Client: Which surface does this minibinder cover on its target, a putative Pif1 DNA helicase from Medicago truncatula?

The target is: MLDMVPGEEKVYLSYDSPDERNVRGDAMDDVHTPEFLNTIVASGLPNHKLRLKEGVPVMLLRNLDTKNGLCNGTRLIITRMGRYVLEGKVISESNVGDRVFIPRLSLSPSDVRIPFKFQRKQFSLAV

The starting binder is: PSEDDIVTAEQFKNGSTLIVFRNGSMLLLDSRGRPVARVAKADDGEARREVYEFFRRLLDEER

Consultant: It covers an exposed strand edge around the target's R99 and F101, plus neighboring loops. Binder strand 4 pairs with that edge, while helix 1 lies across target R80 to V85. All structures and binding outcomes here are computer predictions, not measurements. Each candidate is compared with the reference, the best design so far.

Client: What happens with the binder edits A40->V and A47->L?

Consultant: Predicted affinity decreases sharply. In the reference, binder A40 rests against target L64 and forms a backbone hydrogen bond with F101, while helix residue A47 grazes Y84, V85 and P103. The candidate has no reliable pose, perhaps because larger side chains crowd this close approach.

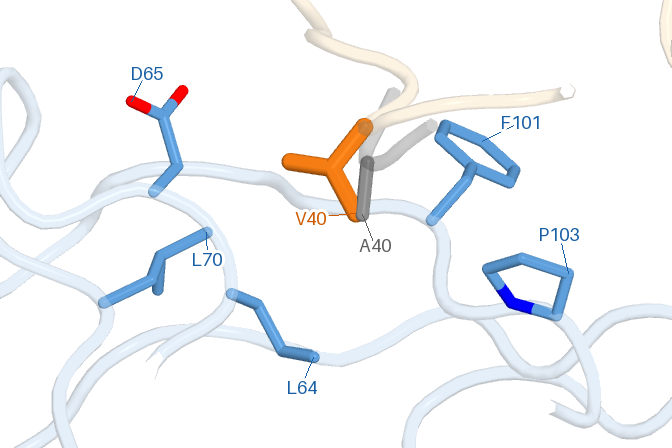
A40->V near target L64 and F101, with the old side chain gray, the new one orange and target residues blue. Dashes in these pictures mark polar contacts in a single prediction; a bond that most other predictions lack is treated as absent in the text.

Client: And D4->E, E46->T and E50->A?

Consultant: That candidate is predicted to bind far worse, with no dependable placement. Binder D4 normally forms a salt bridge with target K67, E46 leans on Y84, and E50 hydrogen-bonds to the backbone of R83, Y84 and V85. Alanine cannot make those bonds, a plausible but unisolated cause.

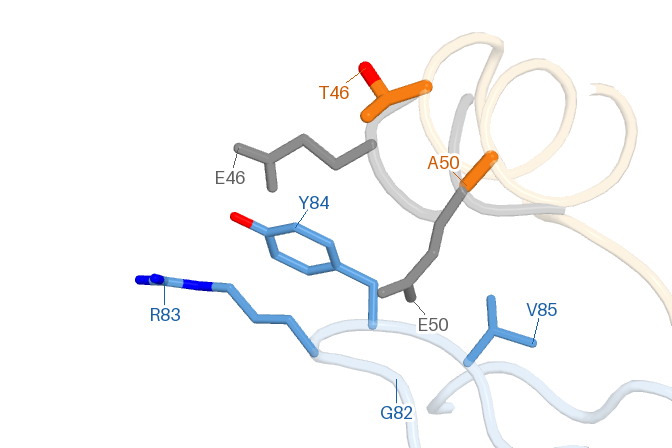
E50->A and E46->T overlaid on the reference pose, beside target G82 to V85.

Client: How about V36->Q, A37->V and R38->L?

Consultant: These are computed to be strongly unfavorable. All lie in strand 4, where V36 skims target R99, A37 touches R99 and F101, and R38 pairs with their backbone while hydrogen-bonding to N68. Leucine lacks a polar tip, but without a trustworthy pose the blame stays shared.

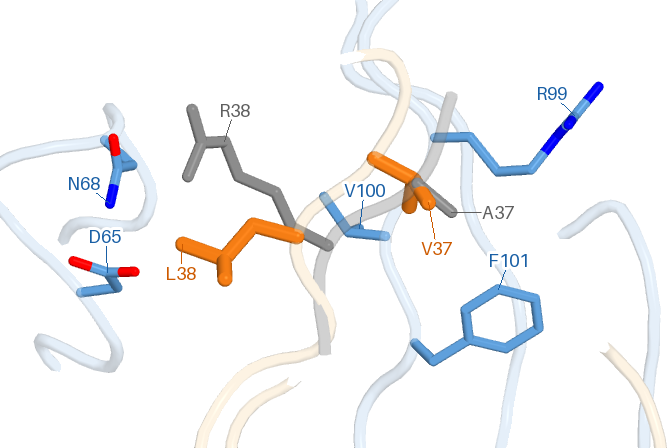
R38->L and A37->V overlaid on the reference pose, near target N68, R99 and F101.

Client: What of D4->Q with A47->R?

Consultant: Expect greatly reduced affinity, and no clear binding position. Glutamine removes the charge that pairs with target K67, and arginine may be too long for A47's place beside V85 and P103.

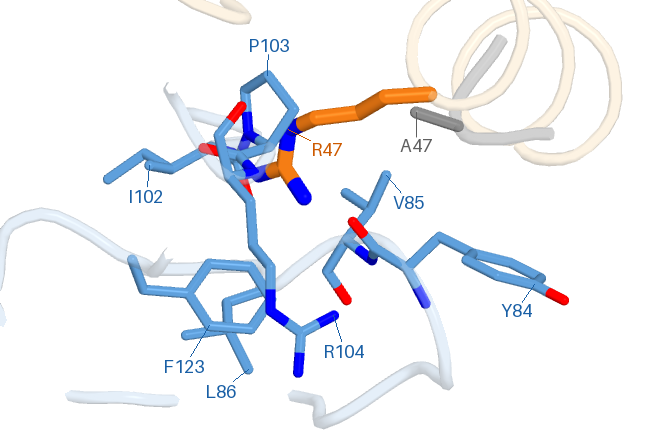
A47->R overlaid on the reference pose, near target Y84, V85 and P103.

Client: What do A37->W and R38->Q give?

Consultant: The pair is predicted to bind worse. The binder settles differently: W37 lies against target V85, F101 and P103 instead of R99 and F101. Q38 only brushes P103, losing the N68 bond and strand pairing. The new nonpolar contacts apparently do not compensate.

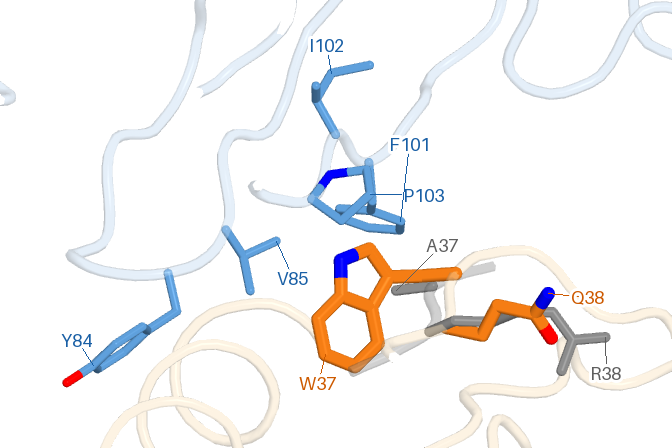
A37->W and R38->Q near target V85, F101 and P103, with the old binder overlaid on the new pose.

Client: Suppose we take V39->N and A42->V?

Consultant: Predicted affinity falls steeply, and the pose becomes uncertain. Binder V39 sits against the target's F101 ring, and loop residue A42 against P103. Polar asparagine is probably a poor partner for that ring, though valine's added bulk at 42 could also matter.

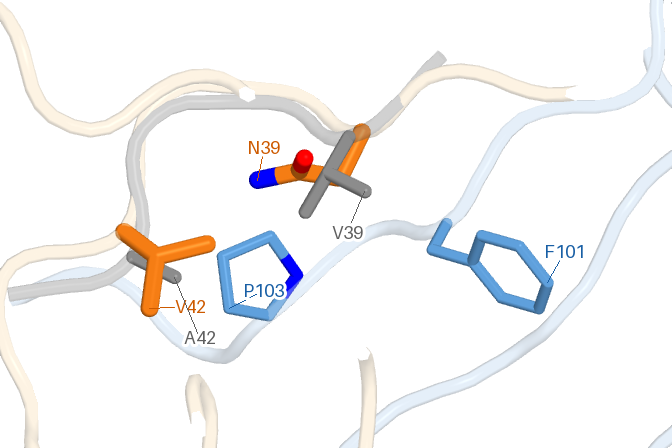
V39->N and A42->V beside target F101 and P103.

Client: How do D4->A, A37->V and E50->Q fare?

Consultant: Far worse binding is predicted, with no convincing pose. Besides enlarging position 37, these edits remove the acid facing target K67 and the one bonded to the R83 to V85 backbone. Glutamine can still hydrogen-bond, but is generally a weaker acceptor than glutamate.

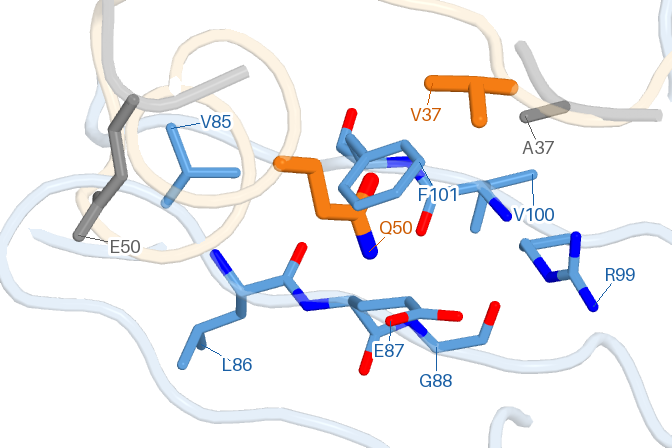
E50->Q and A37->V overlaid on the reference pose, near target V85, R99 and F101.

Client: Consider A37->M, R38->L and F55->I.

Consultant: Together they are expected to reduce affinity greatly. Binder A37 and helix residue F55 both contact target F101, so its surroundings change just as R38's polar group, near N68, disappears. No reliable complex emerges to separate these effects.

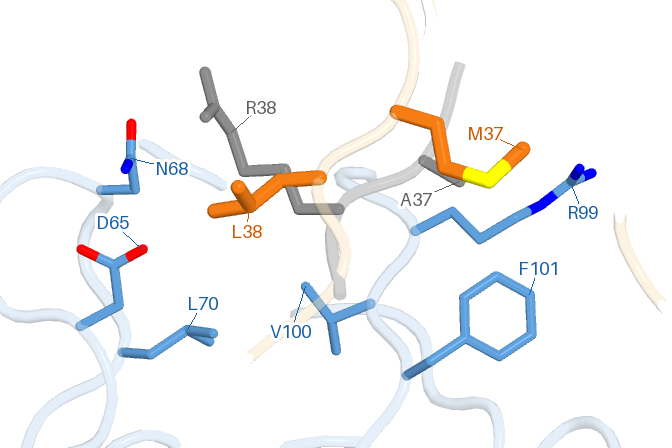
R38->L and A37->M near target N68, R99 and F101.

Client: And V36->E, R38->K and A42->I?

Consultant: The combination is computed to be very unfavorable. Binder E36 gains a salt bridge with target R99, K38 keeps the N68 bond, and I42 still meets P103. However, position 38 loses its backbone pairing, and A37, A40 and L58 lose contact with target F101, L64 and R99, respectively. A loosened strand seems to outweigh the new bridge.

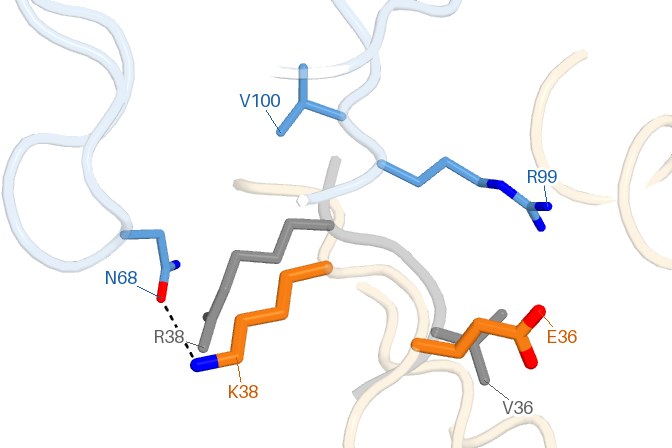
R38->K and V36->E beside target N68 and R99.

Client: What comes of A37->M, E46->V and E61->I?

Consultant: Predicted affinity drops a long way, leaving the placement unresolved. Methionine lengthens the side chain beside target R99 and F101, while the helix loses acids touching Y84 and, faintly, R80. The contacts do not single out a cause.

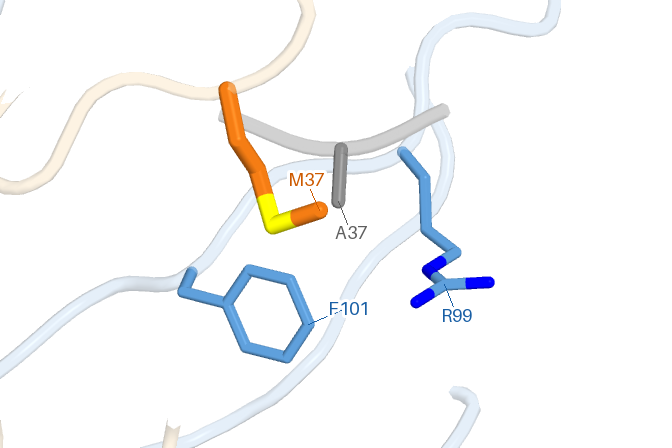
A37->M next to target R99 and F101.

Client: What about V36->L with R57->E?

Consultant: This candidate is predicted to bind better and becomes the reference, carrying both edits forward. Binder R57 puts a positive charge near target R80, and E57 turns that repulsion into a salt bridge. L36 only skims R99, as valine does, so the charge reversal is the likelier explanation, though it is not tested alone.

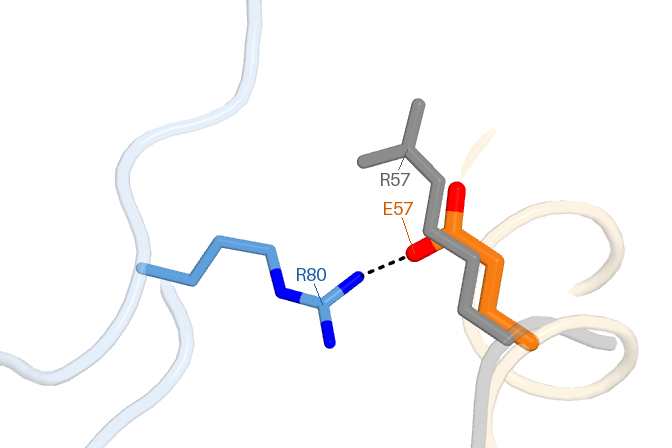
R57->E facing target R80.

Client: How does it go with E46->D, E50->Y and L58->F?

Consultant: They are expected to reduce affinity severely, and no firm pose remains. The acid against target Y84 shortens, and the side chain against R99 grows. Tyrosine also seems ill suited to replace E50's compact carboxylate at the R83 to V85 backbone.

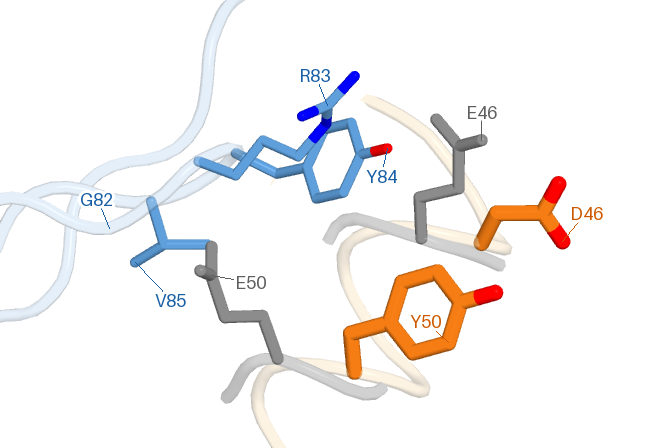
E50->Y and E46->D overlaid on the reference pose, beside target G82 to V85.

Client: What is the result of A37->V, K41->R and F55->V?

Consultant: Predicted affinity increases, and all three join the reference. Binder V37 adds target V100 to its contacts with R99 and F101. Loop residue R41 lightly touches R104 as well as P103 and L105, while V55 largely withdraws from F101. Nearby, A42 regains contact with P103 and D43 bonds to the S106 backbone. Since A37->V also appears in poorly scoring candidates, its value may depend on its companions; perhaps a smaller residue at 55 makes room.

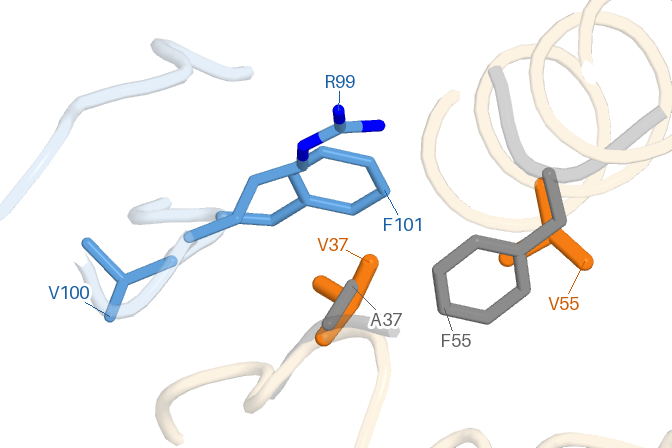
A37->V and F55->V near target R99, V100 and F101.

Client: And D43->E, D44->E and F54->M?

Consultant: Predicted affinity is essentially unchanged, so the reference stays. Binder E43 keeps its contacts with target L105 and S106, bonds further with S106 and takes over the K121 salt bridge as position 44 disengages. M54 retains V85 and F101 but loses R80 and G82. Gains and losses may cancel.

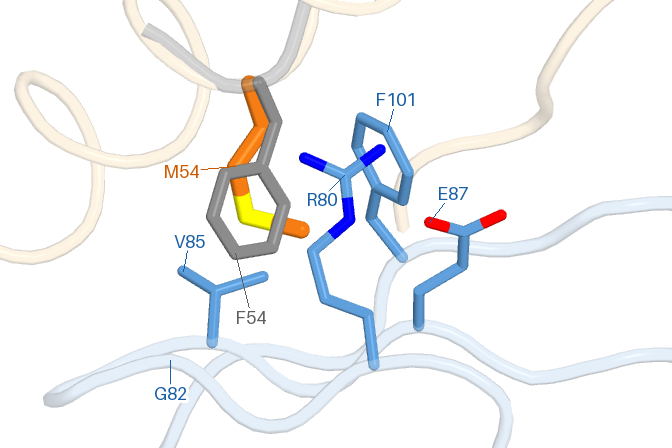
F54->M among target R80, G82, V85 and F101.

Client: What follows from V39->W, A47->V and F54->L?

Consultant: Much worse binding is predicted, without a credible pose. Binder V39 and F54 both contact target F101, and A47 lies near V85. The replacements are all hydrophobic, so shape is the likely problem, with tryptophan especially bulky.

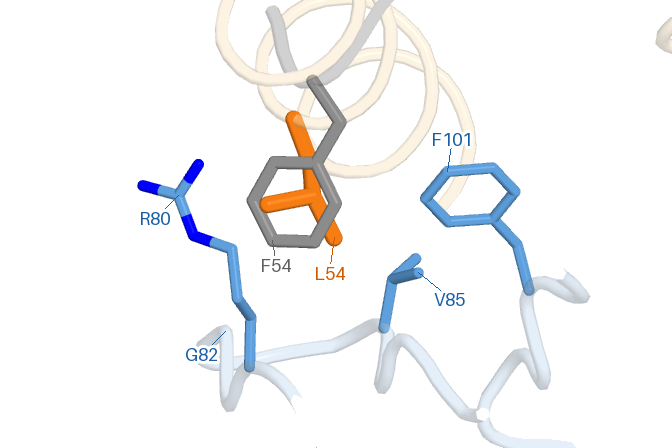
F54->L near target R80, V85 and F101.

Client: How about D4->E, D43->T and L58->R?

Consultant: These are computed to be unfavorable. Binder E4 loses the salt bridge and only grazes target K67, while T43 lets go of L105 and S106. R58 reaches E87 for a salt bridge, but brings positive charge near R99, where leucine makes an uncharged contact. Any of these costs could contribute.

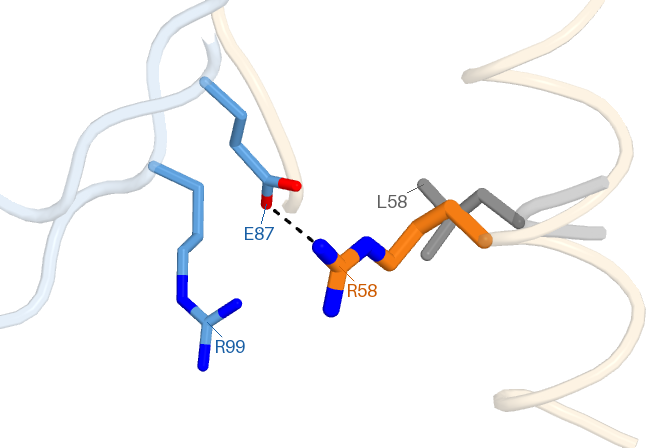
L58->R near target E87 and R99.

Client: What do V39->M, R41->D and E57->H do?

Consultant: Predicted affinity decreases greatly, and the binder has no settled position. Histidine gives up the negative charge facing target R80, methionine reshapes the contact with F101, and aspartate reverses the charge near P103 to L105. Their separate effects are unknown.

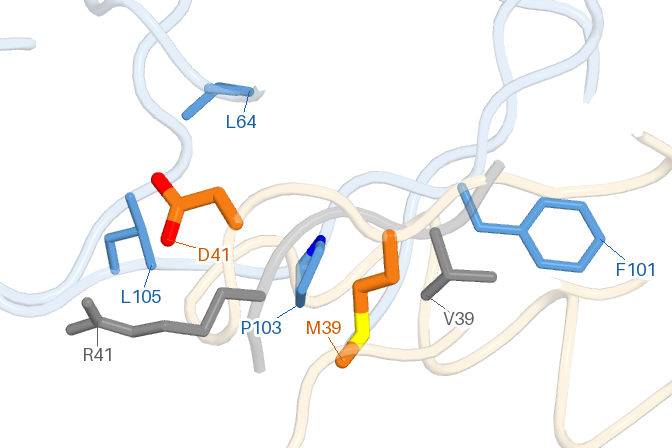
R41->D and V39->M overlaid on the reference pose, near target F101, P103 and L105.

Client: And R38->V, R41->W and A42->W?

Consultant: That candidate is predicted to bind far worse, with its pose in doubt. Valine has no side-chain group to hydrogen-bond with target N68, and adjacent tryptophans may overcrowd the binder loop beside P103.

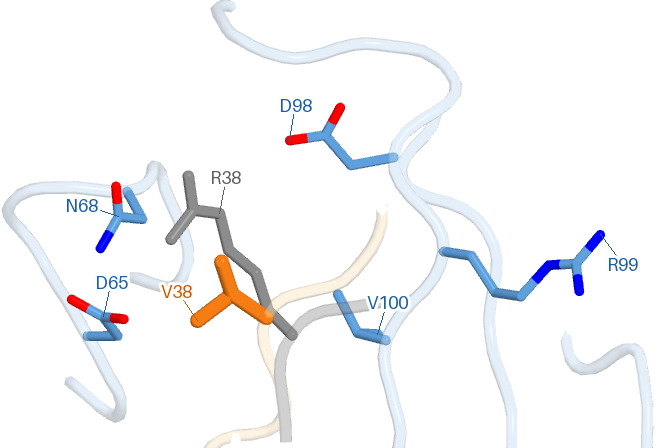
R38->V overlaid on the reference pose, near target N68 and R99.

Client: Which design comes out best?

Consultant: The one carrying V36->L, A37->V, K41->R, F55->V and R57->E. It is predicted to bind far better than the start, with a confidently modelled interface.

Its sequence is: PSEDDIVTAEQFKNGSTLIVFRNGSMLLLDSRGRPLVRVARADDGEARREVYEFVRELLDEER

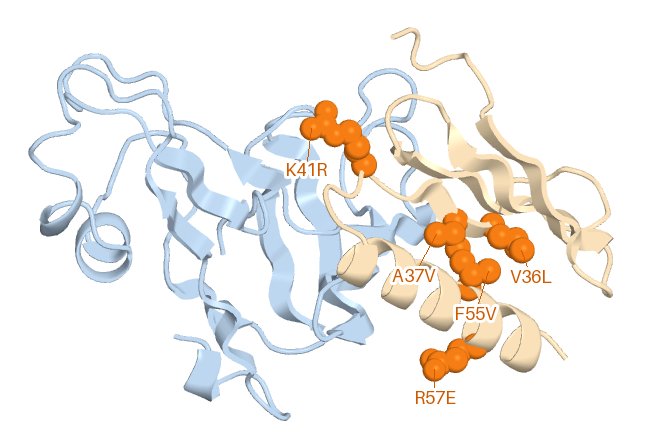
The final complex, with the target pale blue, the binder pale orange and side chains differing from the start as orange spheres.

Client: So what does this target want from a binder?

Consultant: The predictions favor backbone pairing of binder R38 and A40 with target R99 and F101, with arginine at 38 also reaching N68. Around F101 they favor fitted nonpolar side chains: valines at 37 and 39, and phenylalanine at 54, though methionine is tolerated in one combination. V51 covers target V85, and L58 lies against R99.

Acids suit the rim: binder D4 for target K67, E57 for R80, D43 and D44 for S106 and K121, E46 for Y84, and E50 for the R83 to V85 backbone.

Because edits come in groups, the warnings are inferences. The predictions argue against enlarging the alanines at 40, 42 and 47, putting large residues at 37 or 39, replacing R38 or E50, and placing positive charge beside the target's R80 or R99.